The nanobody covers a surface of Daphnia apolipoprotein D where strands bearing leucine, valine and aromatic side chains meet loops that mix methionine and serine with acidic residues. All structures and binding outcomes described here are computed predictions, and none has been measured.

Target sequence: MRQQYRGTSAFSCFVCLLILCVTKQSVKTQVAFDAVCPDVNVVQNFDAQKYSGVWFEIESYPGMIDEFDICVSLNYTMQTDGNLQVSSSWFNTSSKVHESIQGSVRLINPSLGAKLLVTFPTSPVSQSMSTDGNFWLLETDYVNYSIVFLCLPVGSNISFQYLSYLSRERFPFAAGLNFIHQRMESLGLDRTFLKPNDQINCPFN

Starting nanobody: QLQLVESGGGLVQAGGSMRLSCAASRNIFVPVMGWHRQAPGKQRELVAKIFLGDTDYADSVKGRFTISRDNTKNTVYLQMNSLKVEDTAVYYCAATLFPFSRDYWGQGTQVTVSS

Co-folded model of the target and the binder:
């Protein structure tokens, strides 16, 4: 009887070790999925000129350490070669500063649709993370909404996924949000991990 | 904020070996970690990077350098063998986090290979 007491304690420690291994995957932000990158359709005949301009991030999956970033916007600018540049901007509520990063956006293979490669020329670390593009434009009407998907495979059945709803308007109508959620579900994506991006409390600077 | 701390640099004779280490300051999984170097008067260049188990090396170091990582310590290593004078540089640890490609850099560590 007393040795089973100690066996119970050893069992608890063993279970804690197994939980820690599993929860290390589960304790990470909602970006880690027990799934490979999904095979999803992307926009065909992508029109960079129509896509240019400002998009506001309305909802997204959480990032790894960007829970302090609000008022996220992306400004796409058409280059003379037909590619885009992107300025991604946000307010960091922890440091109380506006931050931004500049990137280049190009189409990897026109026959595969809008599987875009976003690279950051001032950031050589990220430039070759994917040969299939790292910015998949799943659906857009160019004038109101855009559904964007990023996926990094991290194992045989694990991936980091980032789903984003972008809007031309900072405050889209609620009926539009329900429409976007239905579109995401019809594409096989899980909207339940989406978190709203705060577009209300945006400091002017 | 994520900070990267390099260690292991110094002086070594040509043909020798050296191991660099880089530890991340936060207990989070860092998807992409790697090493870049900058020789005097040259631009900074990729040496090696690792994404999970997938590795990528500059042509000039293939077969001589090995990148590896210990996910339990959030540490990346660069084992440098058969060192050449041309490998003399400041070596920088670098990392990026998903989904934004925001880069984090260490302060750098000097590696000097004497003939």
């Amino acid at each position: 009887m007393r040795q089973q007491y100690r066996g119970t304690s050893a069992f608890s420690c063993f279970v804690c070790l197994l939980i820690l291994c599993v929860t290390k995957q589960s304790v990470k932000t909602q970006v880690a999925f027990d799934a490979v990158c999904p095979d999803v359709n992307v926009v065909q005949n992508f029109d960079a000129q129509k896509y240019s301009g400002v998009w506001f991030e309305i909802e997204s999956y959480p990032g790894m350490i960007d829970e302090f970033d609000i008022c996220v916007s992306l400004n796409y600018t058409m280059q003379t070669d037909g590619n885009l540049q992107v300025s991604s901007s946000w307010f960091n509520t922890s440091s109380k500063v506006h931050e931004s990063i500049q990137g280049s956006v190009r189409l990897i293979n026109p026959s595969l649709g809008a599987k875009l490669l976003v690279t950051f020329p001032t950031s050589p670390v990220s430039q070759s993370m994917s040969t299939d593009g790292n910015f998949w434009l799943l659906e857009t009407d160019y004038v109101n909404y855009s559904i964007v998907f990023l996926c990094l495979p991290v194992g045989s059945n694990i991936s980091f996924q980032y789903l984003s709803y972008l809007s031309r308007e900072r405050f889209p109508f609620a009926a539009g949000l329900n429409f976007i959620h239905q579109r995401m579900e019809s594409l096989g994506l899980d909207r339940t991990f989406l978190k709203p991006n705060d577009q209300i409390n945006c400091p002017f600077n | 904020q994520l900070q990267l701390v390099e260690s292991g640099g110094g002086l070594v004779q040509a043909g020798g070996s050296m191991r660099l280490s880089c530890a991340a300051s936060r207990n989070i999984f860092v998807p992409v970690m790697g090493w870049h170097r900058q020789a005097p008067g040259k631009q900074r260049e990729l040496v090696a990077k690792i994404f999970l188990g997938d590795t990528d090396y500059a042509d000039s170091v293939k077969g001589r350098f090995t990148i590896s990582r210990d996910n339990t310590k959030n540490t990346v290593y660069l084992q440098m063998n058969s060192l050449k004078v041309e490998d003399t540089a400041v070596y920088y640890c670098a990392a990026t986090l998903f989904p934004f490609s925001r880069d984090y850099w260490g302060q750098g560590t000097q590696v000097t290979v004497s003939s």

Residues are numbered sequentially along each chain, without antibody conventions. Initially, binder Phe29 and Pro31 in CDR1 lie against target Phe160, CDR2 reaches target Ser128, Leu152 and Val154, and CDR3 supplies most of the other contacts.

The first mutant has leucine in place of both Phe51 and Phe98, methionine in place of Ser101 and asparagine in place of Asp103, and gives a large predicted loss. The original residues meet target Leu150, Leu152, Phe160, Phe120 and Ser123, among others. The mutant cannot be placed reliably, so the cause is unresolved and the starting design stands.

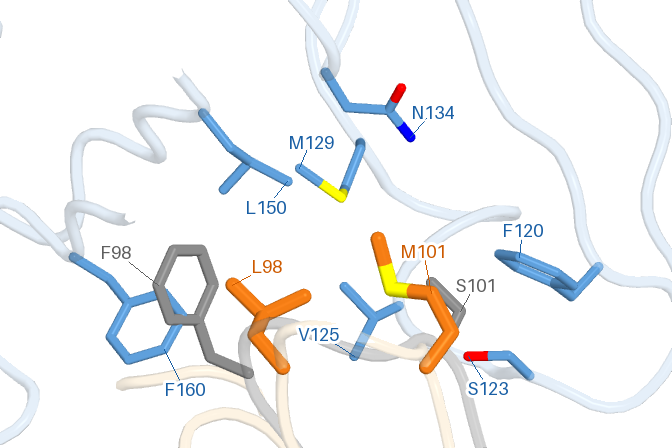
Leucine in place of Phe98 and methionine in place of Ser101 near target Phe120 and Leu150, with old side chains gray, new ones orange and target residues blue. Dashes in these pictures mark polar contacts in a single prediction; the text follows the consensus of the predictions, so the two can differ.

Threonine in place of Gly53, glycine in place of Thr96 and tyrosine in place of Leu97 are together expected to enhance affinity. In CDR3, Leu97 only grazes target Met64, whereas the tyrosine rests on Met64 and Ile65 and its backbone hydrogen-bonds to target Ser126. Gly96 gives up packing against target Val125, Thr53 finds no steady partner, and the pose shifts. The larger ring plausibly covers the nonpolar loop residues better, although its effect is not isolated. All three mutations are kept.

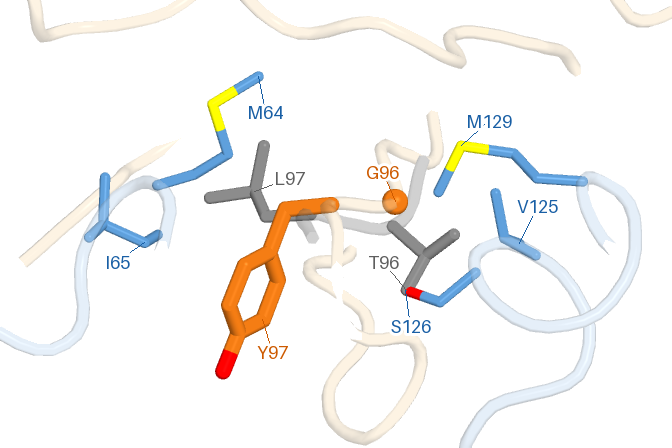
Tyrosine in place of Leu97 and glycine in place of Thr96, with target Met64, Ile65 and Val125.

The next mutant adds glutamate in place of Phe51, glycine in place of Leu52, isoleucine in place of Pro99 and proline in place of Ser101, for a predicted gain. The pose shifts again. In CDR2, Glu51 retains the ring's contacts with target Met129 and Leu152 while hydrogen-bonding to Ser128 and the Met129 backbone, which may suit this partly polar edge. Gly52 largely releases target Val154. In CDR3, Ile99 adds target Phe135 to its Tyr162 contact, and Pro101 exchanges a backbone hydrogen bond to target Ser123 for packing against target Ile101. This combination becomes the best design so far.

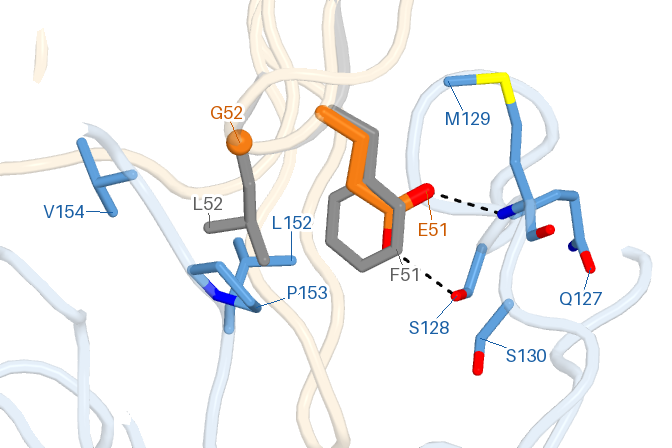
Glutamate in place of Phe51 and glycine in place of Leu52 near target Ser128, Met129 and Val154, with the old binder laid onto the new pose.

Leucine in place of Phe98, now alone, leaves predicted binding about the same. The smaller hydrophobic side chain still reaches target Ser128 and Leu150 but not Leu152, suggesting that the ring is dispensable. The mutation is not retained.

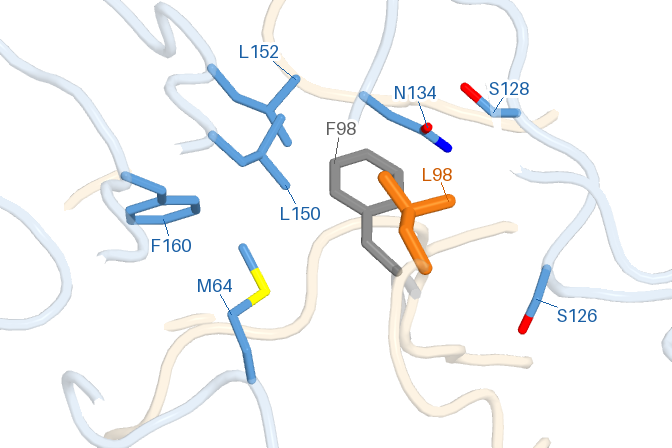
Leucine in place of Phe98, with target Ser128, Leu150 and Leu152.

A mutant with leucine in place of Asn27, tyrosine in place of Gly96 and asparagine in place of Asp103 is strongly disfavored by the calculation. No dependable pose emerges. In the best design so far, Asp103 hydrogen-bonds to the target loop at Val125 and Ser126, with Gly96 close by. Tyrosine might crowd that loop, or asparagine might weaken those bonds.

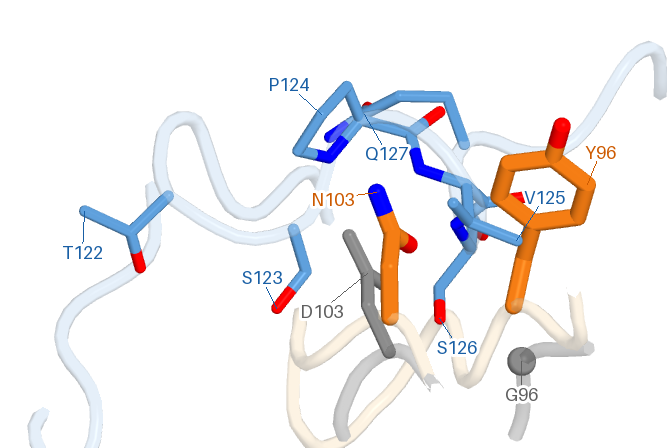
Asparagine in place of Asp103 and tyrosine in place of Gly96, laid onto the earlier pose beside target Val125 and Ser126.

Alanine in place of Pro31, leucine in place of Gly52 and serine in place of Pro101 are jointly expected to hurt. Ala31 loses target Phe160, while Leu52 gains target Leu152 as binder Glu51 loses it. Ser101 preserves the proline's packing partners, so the cost may lie in CDR1 or CDR2.

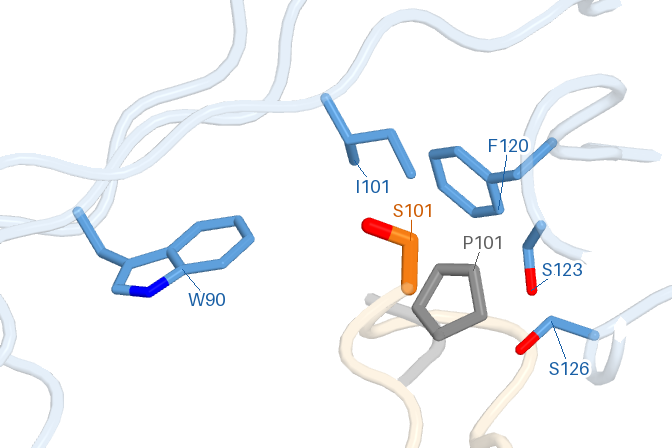
Serine in place of Pro101, with target Ile101 and Phe120.

Glycine in place of Val30 is favored by the calculation and is carried forward. This CDR1 valine merely brushes target Gln30, and the glycine is just as lightly engaged with target Met64, Leu152 and Phe160. Elsewhere, binder Phe29 gains target Val31 and binder Asp103 regains a hydrogen bond to target Ser123, although other contacts lapse, including that of binder Pro31 with Phe160. The benefit seems indirect, perhaps arising from a freer backbone.

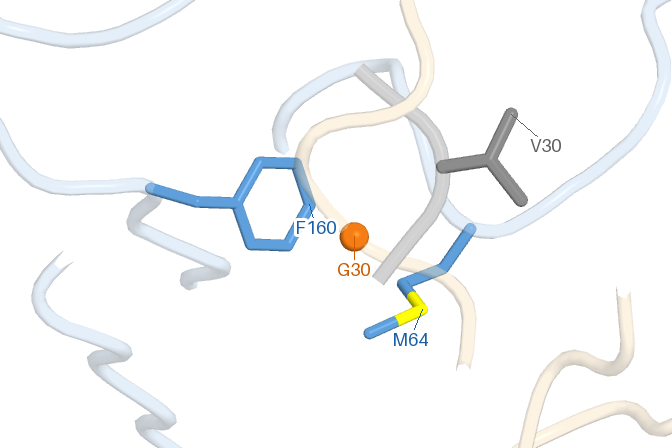
Glycine in place of Val30 near target Met64 and Phe160, with the old binder laid onto the new pose.

Histidine in place of Glu51, proline in place of Gly96 and leucine in place of Phe100 bring a large predicted loss. The mutations put at risk the hydrogen bonds of Glu51, the backbone freedom of Gly96 and the packing of Phe100 against target Glu57, Ile65, Val72 and Leu74. With no credible pose, these possibilities cannot be separated.

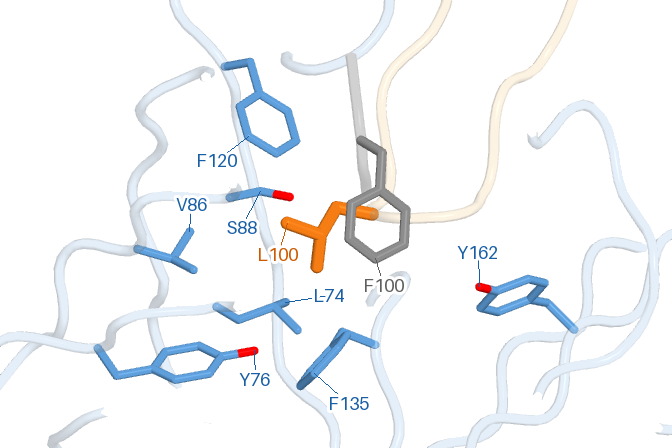
Leucine in place of Phe100, with target Leu74, Phe135 and Tyr162.

Leucine in place of Glu51, histidine in place of Phe98 and serine in place of Pro101 are expected to reduce affinity sharply. In a shifted pose, Leu51 makes nonpolar contacts but cannot reproduce the hydrogen bonds to target Ser128 and Met129. His98 loses target Met64 and Asn134, and Ser101 trades its packing for a backbone hydrogen bond to target Ser123. Binder Lys49 also loses its bond to target Gln127, so a weaker hold on that loop may contribute.

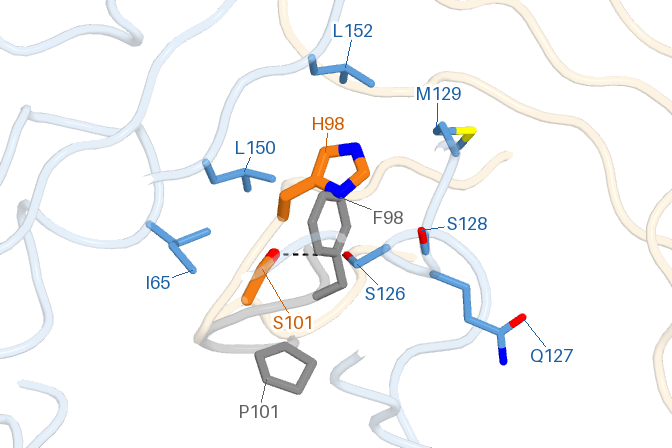
Histidine in place of Phe98 and serine in place of Pro101, with target Ser128, Leu150 and Leu152.

Glycine in place of Phe98 gives a predicted loss. Packing against target Met64, Asn134, Leu150 and Leu152 gives way to glancing contacts. Given the earlier tolerance of leucine, the position appears to need some nonpolar bulk.

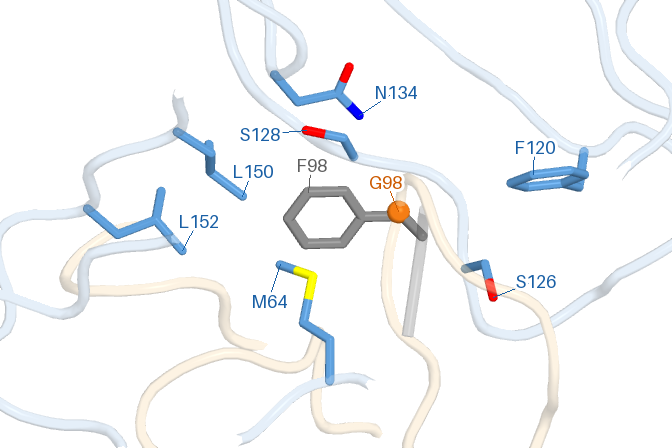
Glycine in place of Phe98, with target Met64, Asn134 and Leu150.

With methionine in place of Phe100, the prediction is essentially unchanged. Methionine keeps target Ile65 and Val72 and exchanges Glu57 and Leu74 for Asp69 and Trp90. A flexible hydrophobic chain apparently serves as well as the ring, and Phe100 stays.

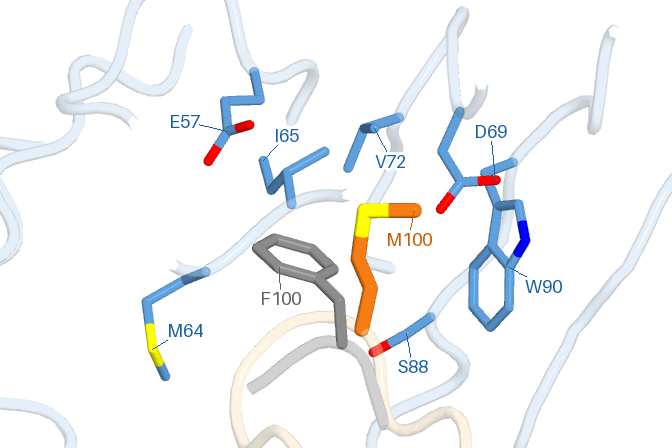
Methionine in place of Phe100, with target Ile65, Val72 and Trp90.

Asparagine in place of Arg26 is disfavored by the calculation. This CDR1 arginine has no steady partner, and asparagine only skims target Lys28 and Thr29, so local contacts do not explain the result. Farther away, binder Phe98 loses some packing and binder Tyr104 loses its hydrogen bond to target Asp66.

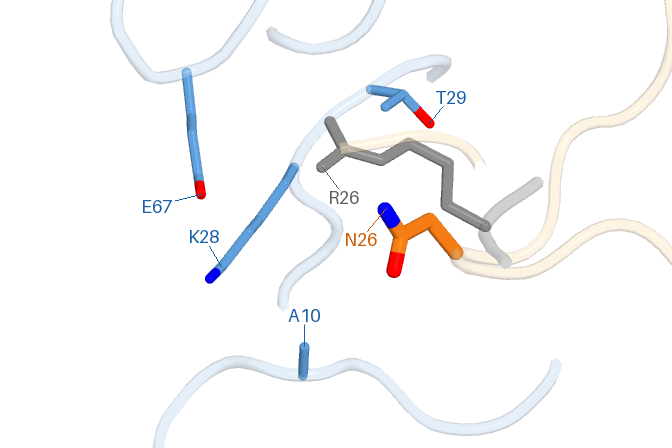
Asparagine in place of Arg26, with target Lys28 and Thr29.

Phenylalanine in place of Arg102 is expected to hurt greatly. The CDR3 arginine forms salt bridges with target Asp69 and Glu99. Phenylalanine settles against target Trp90 instead, which seems a poor return for depriving both carboxylates of their positive partner.

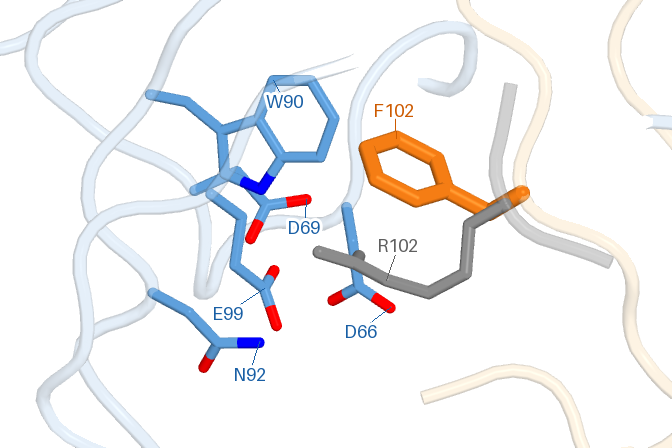
Phenylalanine in place of Arg102, with target Asp69, Trp90 and Glu99.

Valine in place of Ile50, glutamate in place of Asp54 and proline in place of Phe98 are together about neutral in the calculation, and are not kept. Val50 remains peripheral, Glu54 comes to rest on target Met129, and Pro98 meets target Ser128 instead of the ring's partners. Binder Ile99 picks up target Leu150, so new contacts may offset the missing ring.

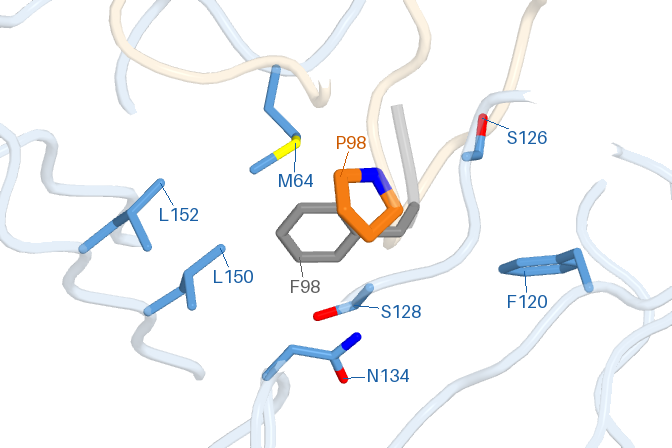
Proline in place of Phe98, with target Ser128, Leu150 and Leu152.

Alanine in place of Arg102 is expected to reduce affinity. The salt bridges to target Asp69 and Glu99 disappear, and alanine makes no steady contact. Both replacements thus point to the value of the charge, and the heavier penalty for phenylalanine may reflect a bulky nonpolar group beside the acids.

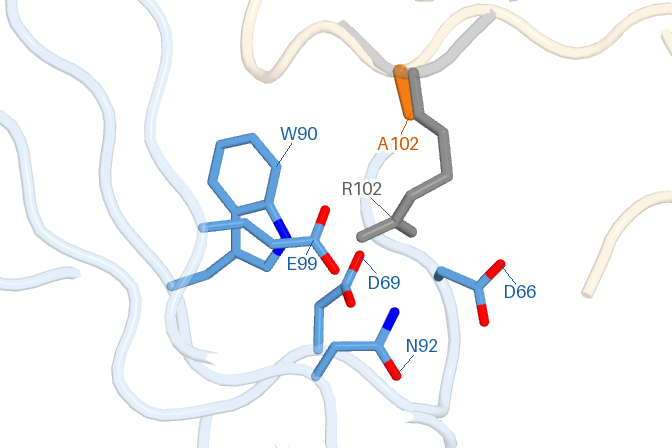
Alanine in place of Arg102, with target Asp69 and Glu99.

Isoleucine in place of Lys49, phenylalanine in place of Thr53, serine in place of Tyr97 and tryptophan in place of Tyr104 produce a predicted loss. Positions 49, 53 and 104 all make packing contacts, but forfeit hydrogen bonds to target Gln127, Pro153 and Asp66, respectively. Ser97 keeps the tyrosine's partners, while binder Phe29 loses much of its packing. Nonpolar bulk seems not to compensate, though no single mutation can be blamed.

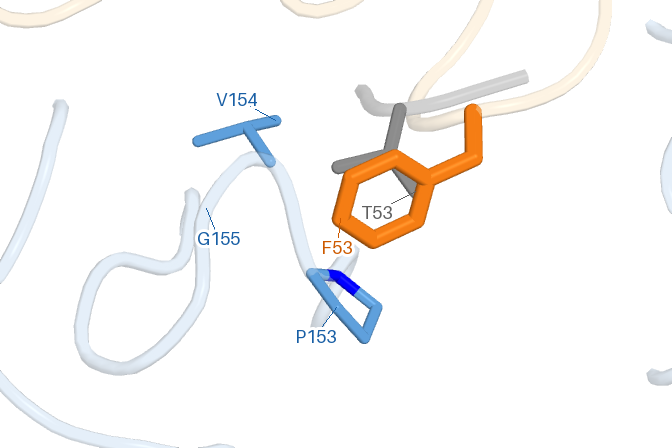
Phenylalanine in place of Thr53, with target Pro153, Val154 and Gly155.

The best design overall is the mutant that introduces Gly30, which also carries Glu51, Gly52, Thr53, Gly96, Tyr97, Ile99 and Pro101. It shows a large predicted gain over the start, with a moderately confident modelled interface.

Its sequence is: QLQLVESGGGLVQAGGSMRLSCAASRNIFGPVMGWHRQAPGKQRELVAKIEGTDTDYADSVKGRFTISRDNTKNTVYLQMNSLKVEDTAVYYCAAGYFIFPRDYWGQGTQVTVSS

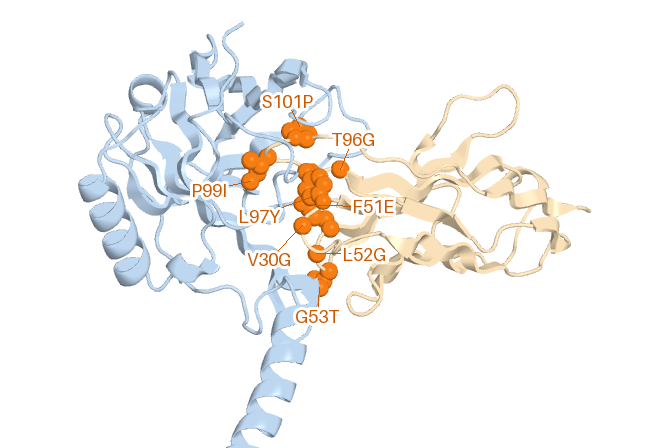
The final complex, with the target pale blue, the binder pale orange and side chains that differ from the start as orange spheres.

Against this target, the predictions favor a hydrophobic CDR3 stretch flanked by polar anchors. Binder residues 97 to 101 cover target Met64, Ile65, Phe120, Phe135 and Leu150, with leucine tolerated at 98 and methionine at 100. The clearest requirement is arginine at binder position 102, facing target Asp69 and Glu99. Combined mutations suggest keeping hydrogen-bonding side chains at binder positions 49, 51, 103 and 104, and a small residue at 96. In CDR1, the favored arrangement retains Arg26 and sets glycine beside the well-packed Phe29. The predictions argue against removing the charge at 102, stripping the side chain from 98, or trading the polar contacts for hydrophobic bulk.